# Tuning a minibinder against a PemK/MazF family toxin

A phenylalanine near the target's C-terminus was the landmark of this site, with the second helix of an 81-residue minibinder resting against it. The target was a type II toxin-antitoxin system PemK/MazF family toxin from an unclassified Methanohalophilus. Every structure and binding effect described here was computed, not measured.

Target sequence: MRRDVILCQITSRKPADNCAVYVSDSDLSEGSLRQGSWVRVNKIFTMESSNVLKIIGNVHLYKQKEIQNKLLKLFL

Starting binder: MKEIDSKNSSFFSIEKKLLELLIKYLLKNDIIDEKSTEKLEKAIEKYAKQNTKEDDEEDDSDYYLYLDSNGKLKIVEAEKN

The two are predicted to dock like this:
């Protein structure tokens, strides 16, 4: 029984702080995005799992590594 | 393992489980070492706790990045507060 999940913010506009990784349809292994978007690795928060409505897609491993590396650089 | 028992048990216990999965994945990909793991875990918990309030001026989409229990990153649609 789980209640909370950890999420990272995604925005449609490029943030000014350079803490974001660009993701588009070509970076997904499944699913699609309506437009290219920015994963903000410095905006991590929690949300109750019931607020998660549906899965939009899966991220390709190469892009997952890029996001994880940027996240790691934020904390090291 | 009694990681999820009640809604009010602890914000840290649920967040910590997901953080442990992220850390384990980073270790498996040789991104961090074991000595850095405890430090990084605590830093991520502290950072996430500072952002518990979702009032962020650049939040303009319904999409979020989510790490599932299998270590895969997914894009999900979620309801904003």
């Amino acid at each position: 029984m789980r209640r909370d999940v950890i999420l990272c913010q995604i925005t449609s506009r490029k943030p000014a702080d350079n803490c974001a990784v660009y993701v588009s349809d070509s970076d997904l292994s499944e699913g699609s995005l309506r437009q290219g978007s920015w994963v903000r690795v410095n905006k991590i928060f929690t949300m109750e799992s019931s607020n998660v409505l549906k899965i939009i897609g899966n991220v390709h491993l190469y892009k997952q590594k890029e996001i994880q590396n940027k996240l790691l650089k934020l904390f090291l | 393992m009694k990681e999820i028992d009640s809604k009010n048990s602890s914000f840290f216990s649920i967040e910590k489980k997901l953080l442990e999965l992220l850390i384990k994945y980073l270790l498996k990909n040789d991104i961090i070492d074991e000595k850095s793991t405890e430090k990084l875990e605590k830093a991520i918990e502290k950072y996430a706790k500072q952002n518990t309030k979702e009032d962020d001026e650049e939040d303009d989409s319904d999409y979020y990045l989510y790490l599932d229990s299998n270590g895969k990153l997914k894009i999900v649609e979620a309801e904003k507060n």

The binder gripped the toxin with two helices and two strands, the latter pairing with the toxin's own strands. Each step mutated the current lead, meaning the best binder up to that point.

## Step 1: Glu15 to Tyr, Ala48 to Gly, Tyr66 to Phe

Glu15 in helix 1 touched target Ile6 and Thr46, Ala48 in helix 2 grazed target Ile44, and Tyr66 in strand 1 lay against target Val5 and Leu7. Predicted affinity was essentially unchanged, so the starting design stayed.

Tyr15 and Gly48 had no stable partners, while Phe66 kept both of its neighbors, suggesting that the hydroxyl was dispensable there.

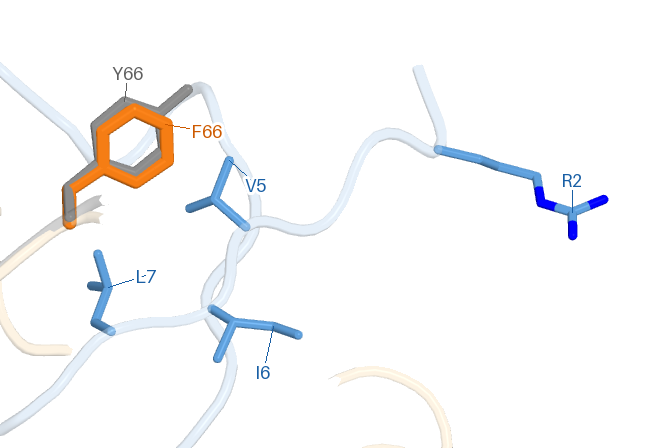
Tyr66 to Phe beside target Val5 and Leu7, with the old side chain gray, the new one orange and target residues blue. These views use one predicted model apiece and draw its polar contacts as dashes; a bond that most other predictions lack is treated as absent in the text.

## Step 2: Ile75 to Leu

Ile75 in strand 2 sat among target Ile10, Leu33, Ile56 and Val59, with backbone hydrogen bonds to Ile56 and Gly57. Computed binding went up sharply, and this variant became the current lead.

Leu75 kept those bonds and now touched target Leu28, Leu33 and Gly57. The pose shifted too, bringing binder Lys17 against target Asp4 and binder Leu18 against target Phe45 and Thr46. Moving the side-chain branch one carbon outward may have let the whole binder settle more comfortably.

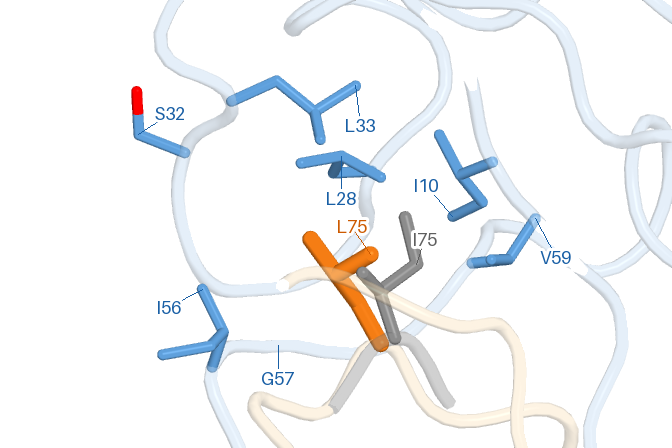
Ile75 to Leu among target Ile10, Leu28, Leu33, Ile56 and Val59.

## Step 3: Asn29 to Gln, Ile31 to Ser, Leu73 to Gln

Asn29 in helix 1 brushed target Gln64 and Gln68, and loop residue Ile31 leaned on Gln68. Leu73 in strand 2 contacted target Val59, Gln64 and Ile67. The variant ranked worse and was dropped.

Gln73 lost both the packing and the backbone pairing with Val59, while Gln29 and Ser31 made only glancing contacts. Replacing two hydrophobic side chains with polar ones was a plausible cost.

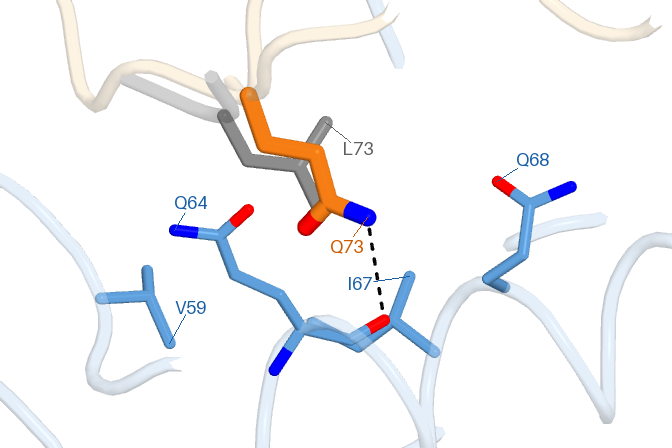
Leu73 to Gln near target Val59, Gln64, Ile67 and Gln68.

## Step 4: Ile44 to Val, Glu54 to Arg, Asp60 to Glu

In helix 2, binder Ile44 rested on target Phe75 and Glu54 skimmed target Lys43. Loop residue Asp60 hydrogen-bonded to target Ser12. Together, the mutations were predicted to weaken binding.

Val44 still reached Phe75, but neither Arg54 nor Glu60 held a contact. The longer acid may have missed the geometry needed for Ser12, although its effect was not isolated.

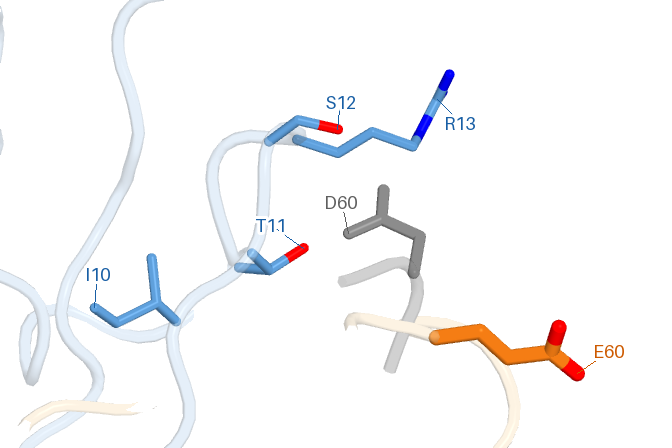
Asp60 to Glu alongside target Thr11, Ser12 and Arg13.

## Step 5: Leu18 to Trp

Leu18 in helix 1 nestled against target Ile44, Phe45 and Thr46. Predicted affinity decreased steeply with this single mutation.

Trp18 touched target Ile6 and Leu71 instead. Binder Lys17 and Leu21 both lost target Asp4, and Leu21 also lost Ile6. The indole was probably too bulky for the leucine's place and disturbed its helical neighbors.

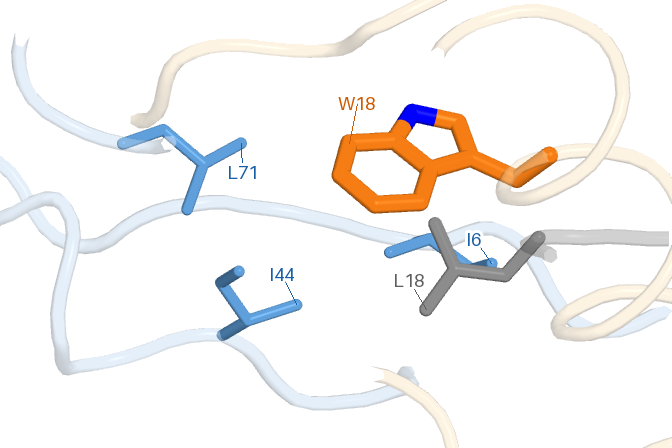
Leu18 to Trp with target Ile6, Ile44 and Leu71, the old binder overlaid on the new pose.

## Step 6: Asp62 to Ile, Tyr66 to Leu, Leu73 to Met

Asp62 in strand 1 had no lasting contact. Tyr66 covered target Val5 and Leu7, and Leu73 met target Val59, Gln64 and Ile67. The combination was predicted to strengthen binding, and all three mutations joined Leu75 in the current lead.

Ile62 paired its backbone with target Ile10 and touched Thr11 and Ser12. Leu66 kept the same partners, and Met73 added target Gln68. Binder Tyr63 also paired with Ile10, while binder Glu57 formed salt bridges to target Arg40 and Lys43. Isoleucine favors strands and may have extended the pairing, but the credit belonged to the set.

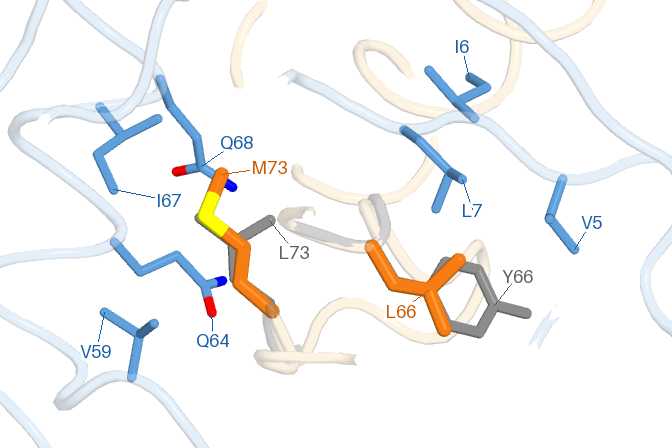
Leu73 to Met and Tyr66 to Leu with target Val5, Leu7, Val59, Gln64, Ile67 and Gln68.

## Step 7: Leu21 to Asn, Ile62 to Tyr, Val76 to Tyr

Leu21 in helix 1 touched target Asp4 and Ile6, Ile62 ran along target Ile10 through Ser12, and Val76 in strand 2 met target Val52 and Ile55. Computed binding went down.

Asn21 gained a hydrogen bond to target Thr46, and Tyr76 one to the backbone of target Asn51. However, Tyr62 disengaged and binder Glu57 lost its salt bridges, losses that may have outweighed the new bonds.

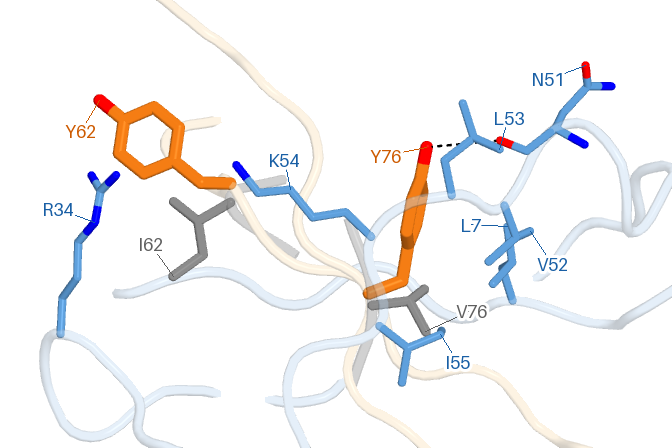
Val76 to Tyr and Ile62 to Tyr, with target residues including Asn51, Val52, Lys54 and Ile55.

## Step 8: Leu21 to Gly, Leu67 to Ile, Lys80 to Thr

Leu21 lay over target Asp4 and Ile6, Leu67 in strand 1 paired with Ile6, and Lys80 in the tail grazed target Met47. This design ranked far worse than the current lead.

Ile67 preserved the pairing and Thr80 settled against Met47, but Gly21 hardly reached Ile6. Glycine removes packing surface and destabilizes helices, making it the likeliest, though unproven, cause.

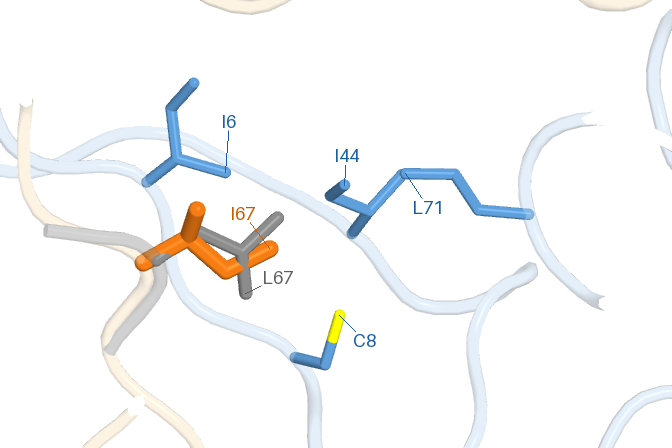
Leu67 to Ile among target Ile6, Cys8, Ile44 and Leu71.

## Step 9: Leu18 to Phe, Ile44 to Leu, Ile62 to Asp

Leu18 contacted target Ile44 through Thr46, the binder's own Ile44 met target Phe75, and Ile62 paired with target Ile10. The result was a large decrease in predicted affinity.

Phe18 and Leu44 retained their partners. Asp62 had none, and binder Tyr63 and Leu65 lost their packing against Ile10. Restoring aspartate may have loosened strand 1, though the other mutations could have contributed.

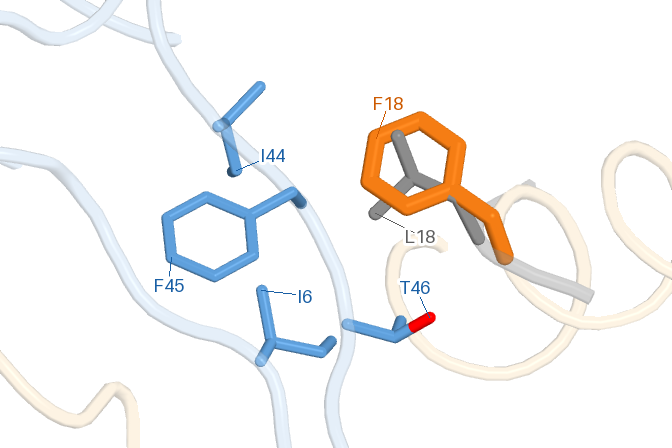
Leu18 to Phe beside target Ile6, Ile44, Phe45 and Thr46.

## Step 10: Leu22 to Phe, Glu77 to Tyr, Ala78 to Phe

Leu22 in helix 1 touched target Ile6, Ile44 and Phe75. In strand 2, Glu77 lay against target Lys54 and Ile56, and Ala78 against target Met47. Adding these three rings was predicted to weaken binding.

Phe22 traded target Ile44 for Leu71, Tyr77 kept only its backbone bonds, and Phe78 stayed on Met47. Binder Leu40 lost Phe75 and binder Ile62 lost its pairing, perhaps because the added bulk unsettled the fit.

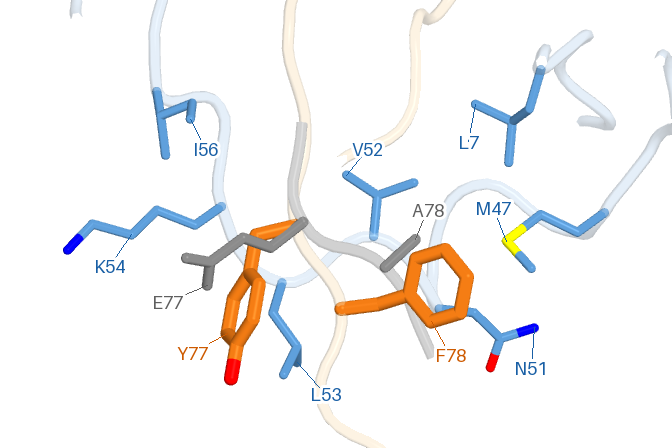
Glu77 to Tyr and Ala78 to Phe near target Met47, Leu53, Lys54 and Ile56.

## Step 11: Leu21 to Tyr, Ile62 to Gln, Gly71 to His

Leu21 contacted target Asp4 and Ile6, Ile62 paired with target Ile10, and Gly71 in strand 2 bonded through its backbone to target Gln64. The mutant ranked worse.

Tyr21 added a hydrogen bond to Asp4, but Gln62 and His71 both lost hold of the target. Weakened contacts on both strands offered a likely explanation.

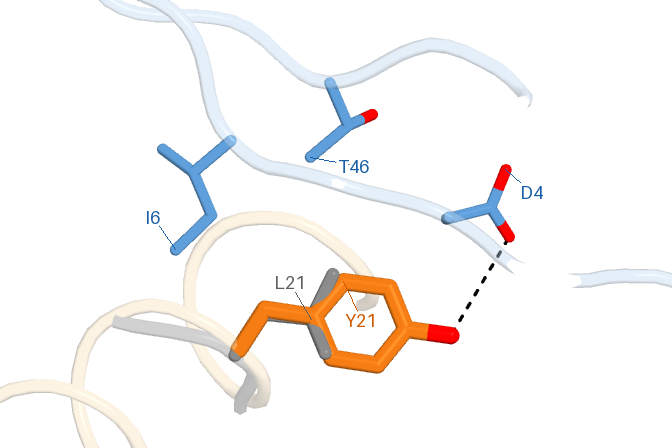
Leu21 to Tyr next to target Asp4, Ile6 and Thr46.

## Step 12: Ala48 to Ile

Ala48 in helix 2 had no persistent target contact in the current lead. With isoleucine there, computed binding went down.

Ile48 found no partner either, while binder Leu22 lost target Phe75. The effect was presumably indirect, perhaps through the way the binder's helices fitted together.

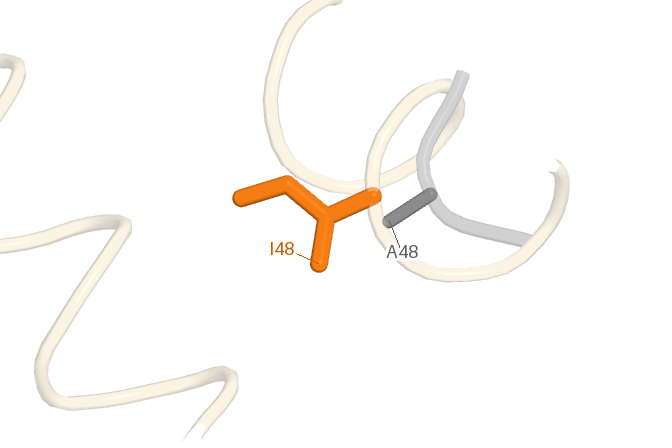
Ala48 to Ile, with no target residue near enough to draw.

## Step 13: Leu18 to Trp, Tyr47 to Phe, Asp59 to Pro

Leu18 sat on target Ile44 through Thr46, Tyr47 in helix 2 on target Leu74 and Phe75, and loop residue Asp59 on target Gln9. Predicted affinity decreased.

Trp18 lost target Phe45, Phe47 added target Asn42, and Pro59 only brushed Gln9. Binder Ile62 also lost its backbone pairing. This was consistent with tryptophan fitting poorly at position 18, though the penalty was smaller than with that mutation alone.

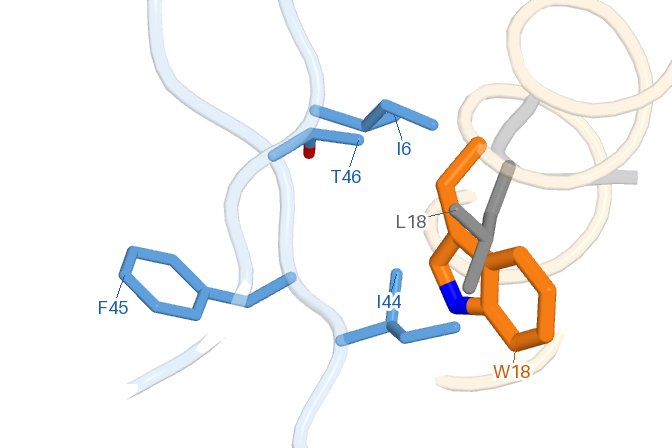
Leu18 to Trp among target Ile6, Ile44, Phe45 and Thr46.

## Step 14: Ser61 to Thr, Tyr64 to Phe, Glu79 to Asn

Loop residue Ser61 skimmed target Gln9 through Thr11, Tyr64 in strand 1 covered target Leu7, Gln9 and Phe45, and Glu79 in the tail paired with target Asn51. The variant ranked about level with the current lead and was not kept.

Thr61 hydrogen-bonded to Gln9, Phe64 kept the ring's contacts, and Asn79 kept the backbone pairing. These mutations apparently preserved what mattered.

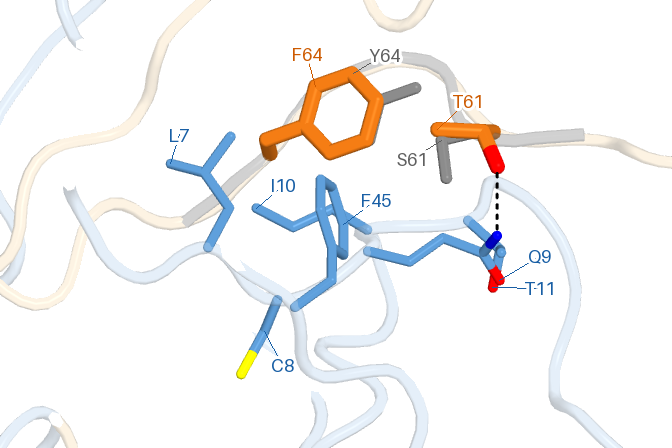
Tyr64 to Phe and Ser61 to Thr with target Leu7, Gln9, Thr11 and Phe45.

## Step 15: Ile31 to Met

Ile31, in the loop between the helices, leaned on target Gln68. Computed binding held roughly steady, so isoleucine stayed.

Met31 reached target Leu72 as well, but its greater flexibility may have offset the extra contact.

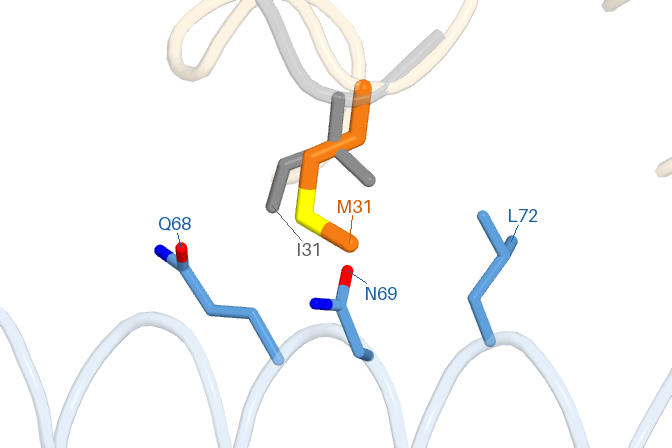
Ile31 to Met near target Gln68, Asn69 and Leu72.

## Step 16: Asn51 to Gly

The binder's Asn51, in helix 2, had no stable contact with the target. Its replacement was predicted to weaken binding.

Gly51 had none either, and the contacts did not explain the result. A less stable helix was one possibility.

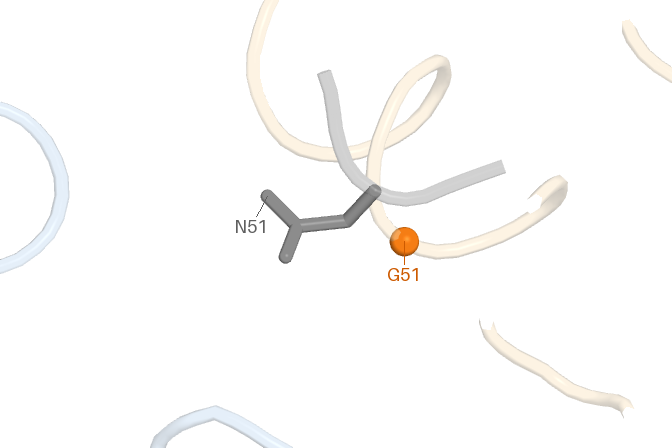
Binder Asn51 to Gly, with no target residue within drawing range.

## The best design and what this target wants

The best design came from step 6 and carried Asp62 to Ile, Tyr66 to Leu, Leu73 to Met and Ile75 to Leu. It ranked far better than the start, with a confidently predicted interface.

Final binder: MKEIDSKNSSFFSIEKKLLELLIKYLLKNDIIDEKSTEKLEKAIEKYAKQNTKEDDEEDDSIYYLLLDSNGKMKLVEAEKN

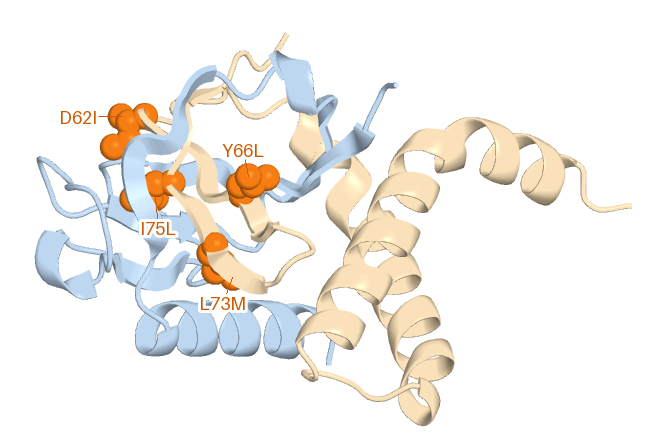
The final complex, with the target pale blue, the binder pale orange and side chains that differ from the start as orange spheres.

The predictions favored two binder strands paired with the toxin's backbone and lined with hydrophobic side chains. Leucine at binder position 75, facing target Leu28 and Leu33, was the one gain traced to a single mutation. Isoleucine at 62 held strand 1 against target Ile10, whereas aspartate, tyrosine and glutamine did not. An aromatic ring suited position 64, leucine or a ring suited 66, and methionine or leucine suited 73.

On the binder's helices, the predictions favored leucines at 18, 21 and 22 over the patch around target Ile6 and Ile44, with binder Leu40, Ile44 and Tyr47 surrounding target Phe75. Binder Glu57 supplied a negative charge for target Arg40 and Lys43.

The clearest things to avoid were tryptophan at binder position 18, isoleucine at 48 and glycine at 51, the last two despite having no steady target contact. Combined mutations also argued, less directly, against phenylalanine at 18, glycine at 21 and glutamine at 73.